# Designing a nanobody against a Nocardia alba YCII-related protein

The target is the YCII-related domain-containing protein from Nocardia alba.

Target sequence: MAHLVYFKKIRDELTEVEYLWGPSRDELDSSLVIDKTTFAALPGPPDSPAGQIILRARRGSDWPEVGVIAS

Starting nanobody, numbered sequentially rather than by an antibody scheme: QVQLVESGGGLVQAGGSLKVSCAASGRISSFYPMAWFRQAPGKEREFVSGIYSSGVTKYADSVKGRFTISRDNTKNTVSLQMDSLKPEDTAVYYCAAGRRPGGNIRRRENYDYWGQGTQVTVSS

Modelled complex:
Amino acid sequence: MAHLVYFKKIRDELTEVEYLWGPSRDELDSSLVIDKTTFAALPGPPDSPAGQIILRARRGSDWPEVGVIAS
Amino acid sequence: QVQLVESGGGLVQAGGSLKVSCAASGRISSFYPMAWFRQAPGKEREFVSGIYSSGVTKYADSVKGRFTISRDNTKNTVSLQMDSLKPEDTAVYYCAAGRRPGGNIRRRENYDYWGQGTQVTVSS
Repeated sequence: MAHLVYFKKIRDELTEVEYLWGPSRDELDSSLVIDKTTFAALPGPPDSPAGQIILRARRGSDWPEVGVIAS
Repeated sequence: QVQLVESGGGLVQAGGSLKVSCAASGRISSFYPMAWFRQAPGKEREFVSGIYSSGVTKYADSVKGRFTISRDNTKNTVSLQMDSLKPEDTAVYYCAAGRRPGGNIRRRENYDYWGQGTQVTVSS
């Protein structure tokens, strides 16, 4: 079955953005921070969904508020 | 060096309230998540509550609705208000801080800095 990762933006500042993520909308217990200028992430791939979030942000010109990633 | 110092533990009757506090000193960033864990005799240290720098909170199911975590990022302090205390809440309560913003807030392995703990005892 598809492996789903849910994410939600919890902070969006001038130079960085922070997301919670996890296996369901009720289990967003992990976090990550992305530098908006360099696109460096803590933690980065493959330990987090940061790569996919960055890809969506670059395509859409906005950091997504929420989302789900299927693998 | 980061140092975490807990205070506010003690003895309280069941149904009572207690507030524990933790002050962080040293070079801890306001981006670090902070949490409370507890350990009763013969049991593993377990997650109680955590708070991200953004102010988003998480709770263990066993304390939800009874405990409230808060954080003062300007002082790097975290507090845990414990209401409706039960004898099973008796434990040493540890303050913990992560060394970076990522990782699962509930897992003790994601915390590098720990306080010495403060005893909370709830009598029946």

All structures and effects on binding described here are computed rather than measured, and reflect how a structure prediction model judges each interface.

## The CDR loops and the target's strands

What happens if the binder's CDR3 takes two mutations, Gly103 to Val and Arg106 to Glu? The glycine only grazes target Asp29, Ser30 and Ser31, while the arginine lies against Asp29 and forms a salt bridge with it.

Predicted affinity decreases, and the model cannot place this candidate reliably. Glutamate may repel the aspartate and valine may crowd the loop, but their effects cannot be separated.

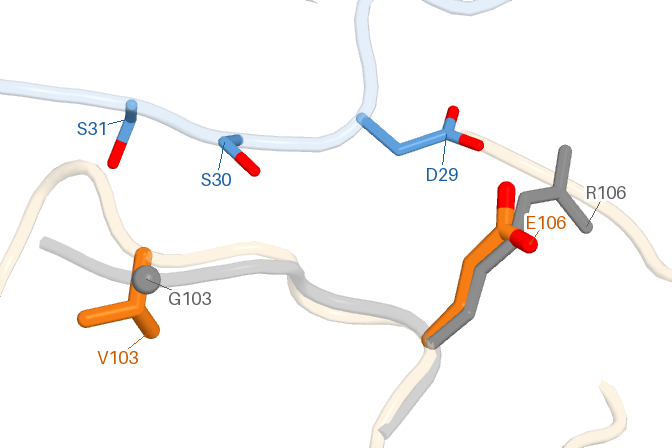
Gly103 to Val and Arg106 to Glu, overlaid on the earlier pose, with old side chains in gray, new ones in orange and target Asp29, Ser30 and Ser31 in blue. The close-ups each come from a single predicted structure, whose polar contacts are dashed; the text counts only contacts that most of the models share.

What about Phe31 to Leu in CDR1, with Ser54 to Asn in CDR2? The phenylalanine rests on target Arg11 and Glu16, and the serine on target Ile10.

This pair is expected to reduce affinity. No dependable pose emerges to show why, and the starting design stays.

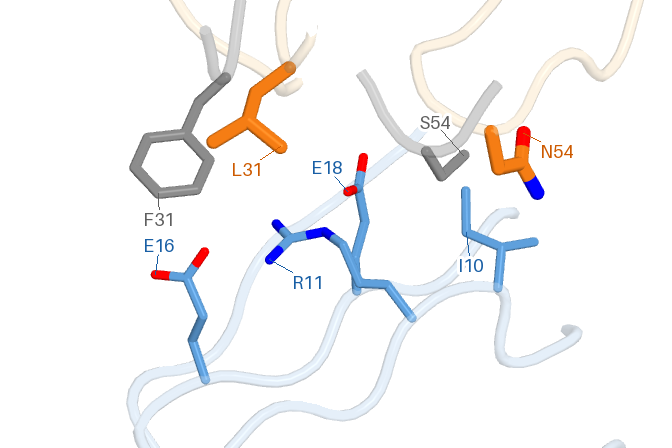
Phe31 to Leu and Ser54 to Asn beside target Ile10, Arg11, Glu16 and Glu18.

Binder Pro33, in CDR1, makes no lasting contact with the target. What does Pro33 to Arg do?

Predicted affinity increases greatly, making this the best design so far. The arginine makes no lasting contact either, but binder Tyr32 now meets target Val33 and binder Tyr52 reaches target Ile10, while binder Phe31 leaves target Arg11. The benefit is probably indirect, with the loop settling differently once the proline is replaced. Arg33 is carried forward.

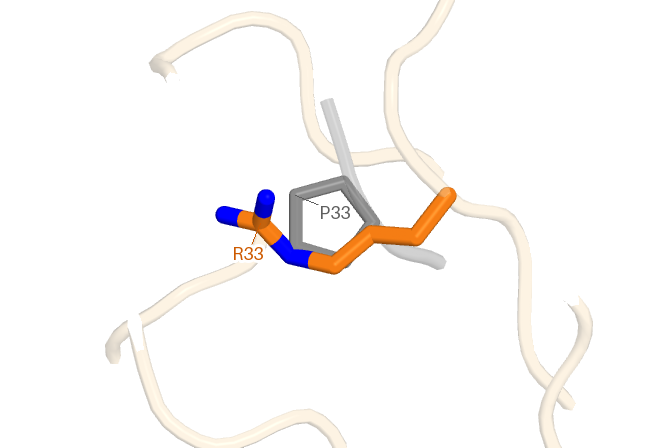
Pro33 to Arg, with no target residue near enough to draw.

## Around target Asp29, Ser31 and Val33

How does the binder fare with Lys58 to Met in CDR2 and Pro101 to Ile in CDR3? The lysine hydrogen-bonds to the backbone of target Leu28 and forms a salt bridge with Asp29. The proline sits against target Val33 and Leu42.

Predicted affinity decreases sharply, and the pose becomes uncertain. Methionine cannot replace the lysine's polar bonds, and isoleucine lacks the ring that constrains the backbone, so either could be responsible.

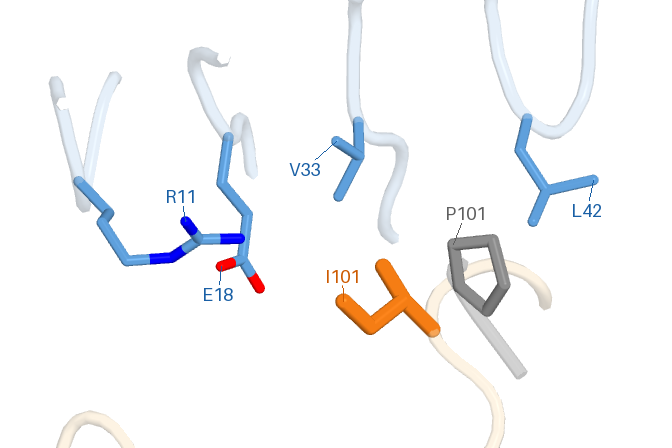
Pro101 to Ile among target Arg11, Glu18, Val33 and Leu42.

What if two small binder residues grow, Ser54 to Lys and Gly103 to Tyr? In the best design so far, the serine touches target Ile10 and the glycine shares a backbone hydrogen bond with target Ser31.

The mutations are expected to reduce affinity greatly. Lys54 lies on target Arg11 and forms a salt bridge with Glu13, Tyr103 meets target Gly44 and Pro45, and the backbone bond to Ser31 passes to binder Gly102. That shift suggests a displaced loop, so new contacts need not mean a better fit.

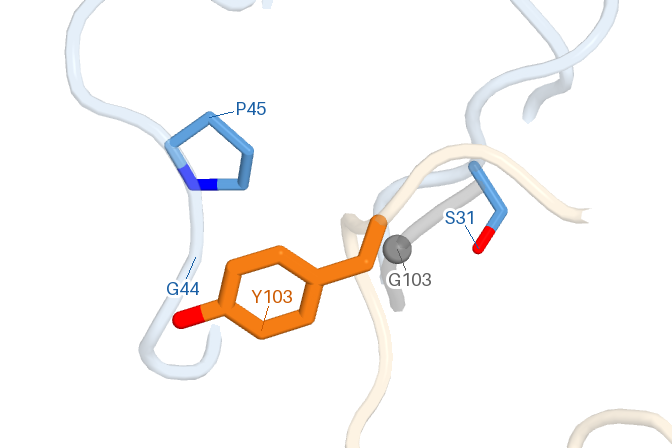
Gly103 to Tyr with target Ser31, Gly44 and Pro45.

Binder Tyr32 leans on target Val33, and binder Arg106 pairs with target Asp29. What follows from Tyr32 to Thr with Arg106 to Gln?

There is a large decrease in predicted affinity, with no trustworthy pose. Threonine may be too short to cover the valine, and neutral glutamine cannot form a salt bridge. Both losses could contribute.

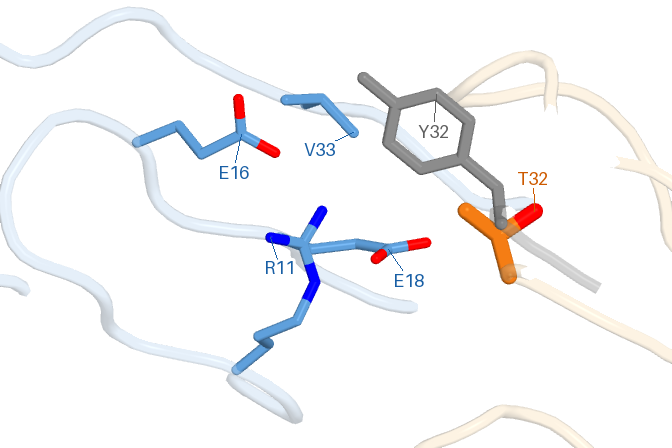
Tyr32 to Thr near target Arg11, Glu16, Glu18 and Val33.

What does a negative charge do in CDR1, through Ser30 to Asp? This binder serine has no persistent partner on the target.

Predicted affinity is essentially unchanged. The aspartate finds no partner either, which probably explains the result, and this candidate is set aside.

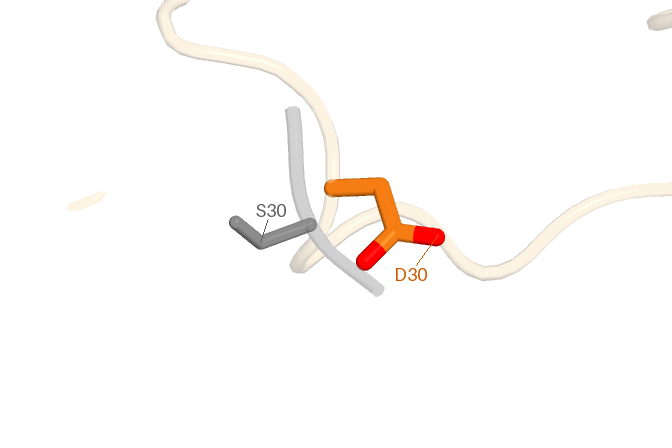
Binder Ser30 to Asp, with no target residue within drawing range.

Gly102 in CDR3 skims the target at Ser31, Leu32, Val33, Leu42 and Pro43. How does it respond to the single mutation Gly102 to Pro?

Predicted affinity decreases steeply. The proline only brushes target Ser31 and Pro43. Glycine allows backbone angles that other residues resist, and the loop may need that freedom here.

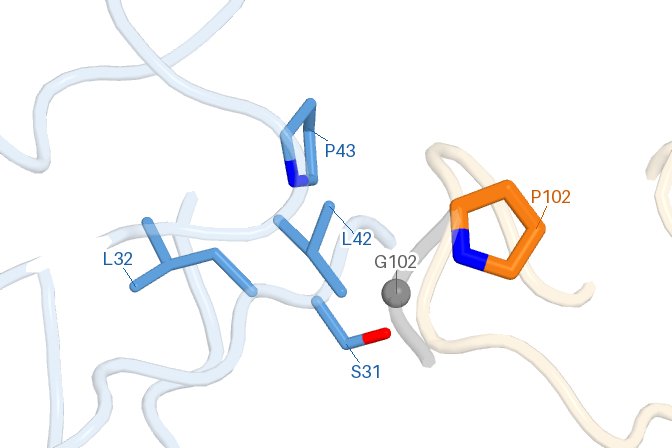
Gly102 to Pro beside target Ser31, Leu32, Leu42 and Pro43.

And if the binder takes Pro101 to Phe together with Gly102 to Thr? The proline covers target Val33 and Leu42, both of which the glycine lightly touches.

This candidate is expected to reduce affinity substantially. Phe101 keeps target Leu42 but loses Val33, and Thr102 presses against target Ser31 and Leu32. The larger side chains may fit this surface less well than the compact proline and glycine turn.

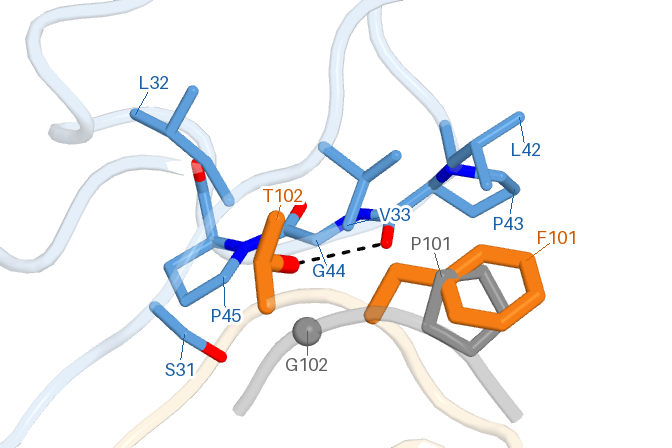
Pro101 to Phe and Gly102 to Thr, with target Ser31 through Val33 and Leu42 through Pro45.

Where do Lys58 to Val and Gly102 to Ser lead? The binder's lysine bonds to target Leu28 and Asp29, and its glycine passes close to target Ser31 and Pro43.

Predicted affinity decreases by a wide margin. Val58 scarcely reaches target Asp29. Ser102 hydrogen-bonds to the backbone of target Pro43, and binder Tyr52 and Gly103 add contacts with target Ser31. These gains apparently cannot offset losing polarity at 58, flexibility at 102, or both.

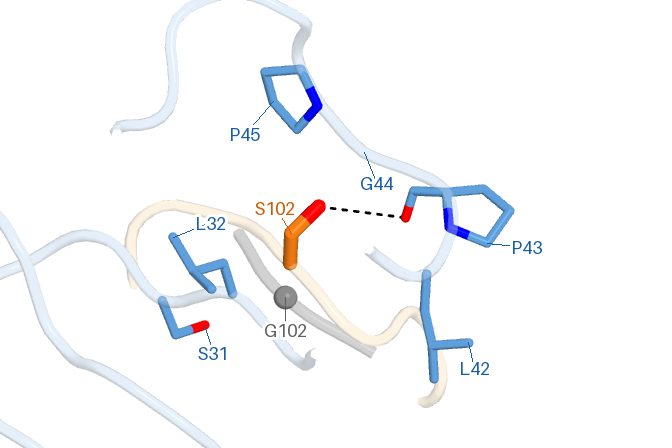
Gly102 to Ser near target Ser31, Leu32, Leu42 and Pro43.

## CDR2 and the surface around target Leu20

Binder Tyr52 lies across target Ile10 and Leu20 and hydrogen-bonds to the backbone of Asp29. What comes of removing its side chain with Tyr52 to Gly?

The mutation is expected to reduce affinity severely. Gly52 holds no stable contact, binder Val56 moves from target Ile10 to Leu20, and binder Tyr32 loses target Val33. The tyrosine seems both to cover a hydrophobic patch and to keep other contacts aligned.

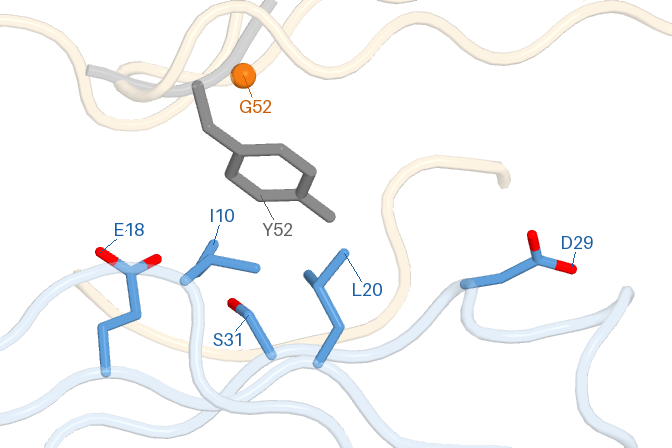
Tyr52 to Gly facing target Ile10, Glu18, Leu20, Asp29 and Ser31.

How about Lys58 to Leu with Gly103 to Gln? These binder positions supply polar bonds to target Leu28 and Asp29 and the backbone pairing with target Ser31, respectively.

Predicted affinity decreases greatly, and the model settles on no clear arrangement. Leucine's side chain cannot hydrogen-bond to the aspartate, and glutamine may not fit where the backbones approach each other.

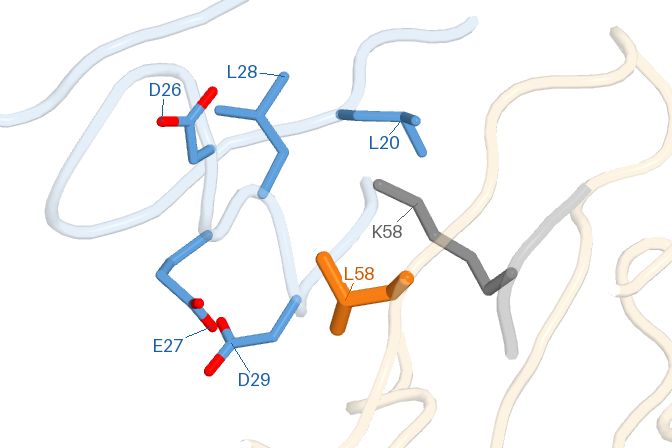
Lys58 to Leu beside target Leu20 and Asp26 through Asp29.

What of Lys58 to Asn, joined by Arg108 to Glu in CDR3? The lysine engages target Leu28 and Asp29, whereas the arginine has no regular contact.

The pair is expected to enhance affinity, and both mutations join Arg33 in the best design so far. Asn58 hydrogen-bonds to target Asp29, while Glu108 finds no steady partner. Binder Tyr52 trades its bond to the Asp29 backbone for contact with target Ser31. A salt bridge at 58 is thus dispensable here, and a polar contact may suffice, though neither mutation can claim the gain alone.

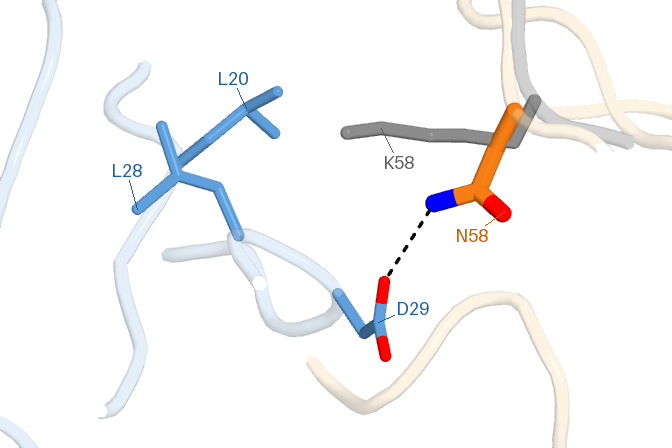
Lys58 to Asn with target Leu20, Leu28 and Asp29.

## The loop flanks and the central contacts

Neither binder Ser30 nor Gly98, at the base of CDR3, keeps in contact with the target. What happens with Ser30 to Asp plus Gly98 to Pro?

Predicted affinity increases, and this candidate becomes the best design so far. Neither new residue engages the target, so contacts do not explain the gain. Because Asp30 alone makes little difference in the earlier background, Pro98 is the likelier contributor, perhaps by stiffening the loop's base, but it is not tested alone.

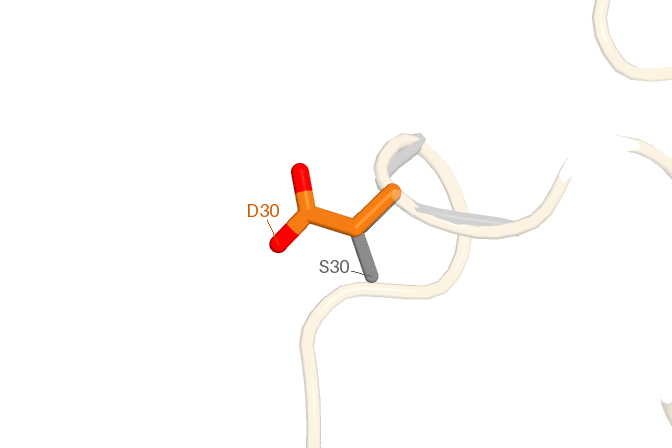
Binder Ser30 to Asp, too far from the target for any of its residues to appear.

What do aromatic rings bring, through Ser54 to Tyr and Asn104 to Phe? The binder's serine now only grazes target Ile10, and its CDR3 asparagine rests against target Asp29.

They are expected to reduce affinity greatly, and the binder's placement becomes unreliable. Either ring may be too bulky, and phenylalanine is a poor chemical match for a charged aspartate.

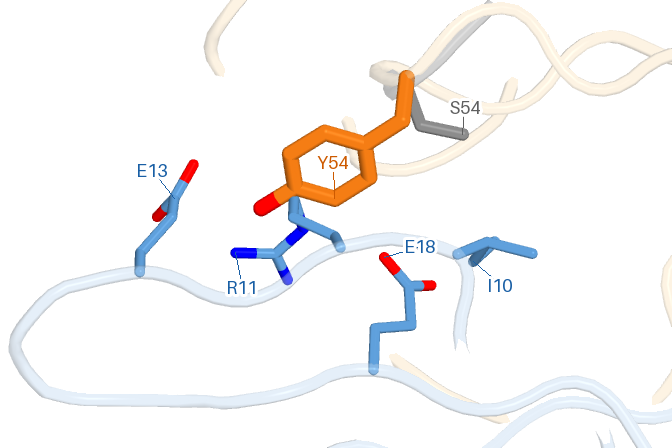
Ser54 to Tyr, overlaid on the earlier pose, near target Ile10, Arg11, Glu13 and Glu18.

Binder Arg106 both lies against target Asp29 and pairs with its charge. What does Arg106 to Tyr do on its own?

Predicted affinity decreases sharply. Tyr106 still touches Asp29, but the salt bridge disappears, as does the hydrogen bond from binder Asn58. Binder Gly102 gains a backbone bond to target Ser31. The positive charge is probably what matters, which also fits the candidates carrying glutamate or glutamine here.

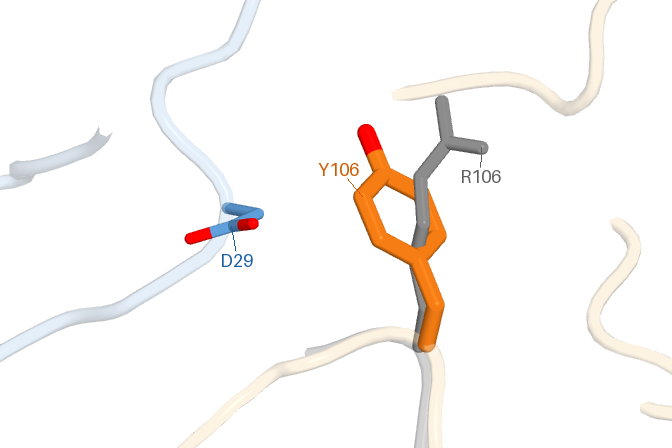
Arg106 to Tyr next to target Asp29.

How does the binder take Tyr52 to Phe with Gly103 to Ser? The tyrosine covers target Ile10, Leu20 and Ser31, and the glycine pairs with the Ser31 backbone.

A large decrease in predicted affinity follows. Yet those contacts all survive, and binder Ser54 and Gly102 gain hydrogen bonds to target Ile10 and Ser31, respectively. The contacts do not account for this result, though the missing hydroxyl or the lost freedom of glycine might.

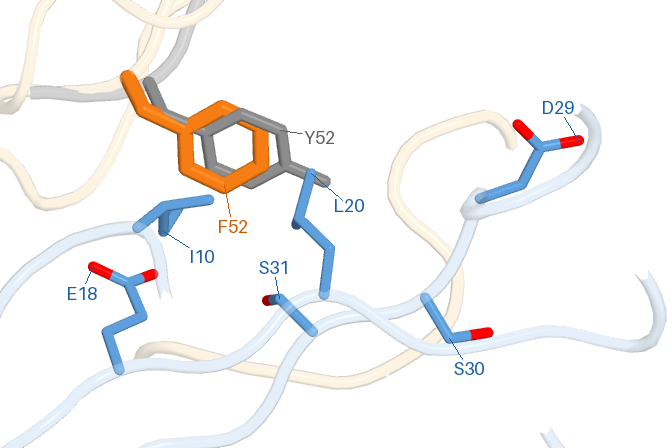
Tyr52 to Phe among target Ile10, Leu20, Asp29 and Ser31.

What results from Tyr52 to Asp with Asn104 to Thr? The binder's ring spans target Ile10, Leu20 and Ser31, while its asparagine adjoins target Asp29.

This candidate is expected to reduce affinity greatly and yields no convincing pose. A short, charged aspartate probably suits the hydrophobic patch poorly, although the threonine may share the blame.

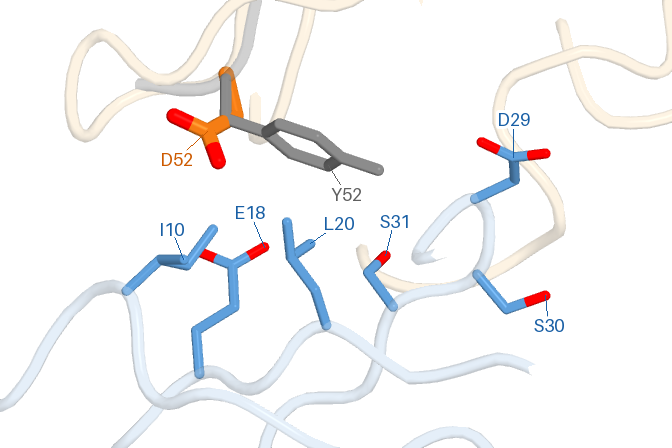
Tyr52 to Asp, overlaid on the earlier pose, with target Ile10, Glu18, Leu20 and Asp29 through Ser31.

## The whole interface

The best design overall carries Ser30 to Asp, Pro33 to Arg, Lys58 to Asn, Gly98 to Pro and Arg108 to Glu. Its interface is modelled with confidence, and its predicted affinity is far above that of the start.

Final sequence: QVQLVESGGGLVQAGGSLKVSCAASGRISDFYRMAWFRQAPGKEREFVSGIYSSGVTNYADSVKGRFTISRDNTKNTVSLQMDSLKPEDTAVYYCAAPRRPGGNIRREENYDYWGQGTQVTVSS

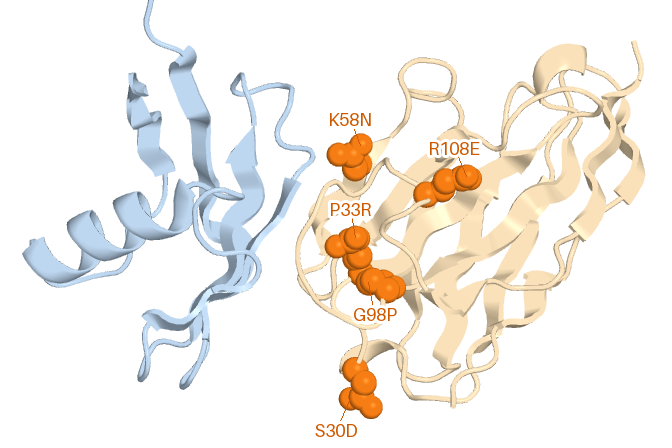
The final complex, with the target in pale blue, the binder in pale orange and the side chains that differ from the start as orange spheres.

What, then, does this target want? The predictions favor a binder that surrounds target Asp29 with a positive Arg106, a hydrogen-bonding side chain at 58, Asn104 alongside and the backbone of Ile105. They favor covering the target's hydrophobic strand residues too: binder Tyr52 on Ile10 and Leu20, binder Val56 on Ile10, binder Tyr32 on Val33, and binder Pro101 on Val33 and Leu42. Where CDR3 runs past target Ser31, they prefer glycine at 102 and 103.

They disfavor removing the charge at binder position 106, the tyrosine at 52 or either glycine. Hydrophobic residues at 58 and larger ones at 54 also fare poorly, though only ever alongside another mutation. Every predicted gain includes a mutation with no lasting target contact, so the predictions favor preserving the central contacts while varying the loop positions that support them, as with Arg33.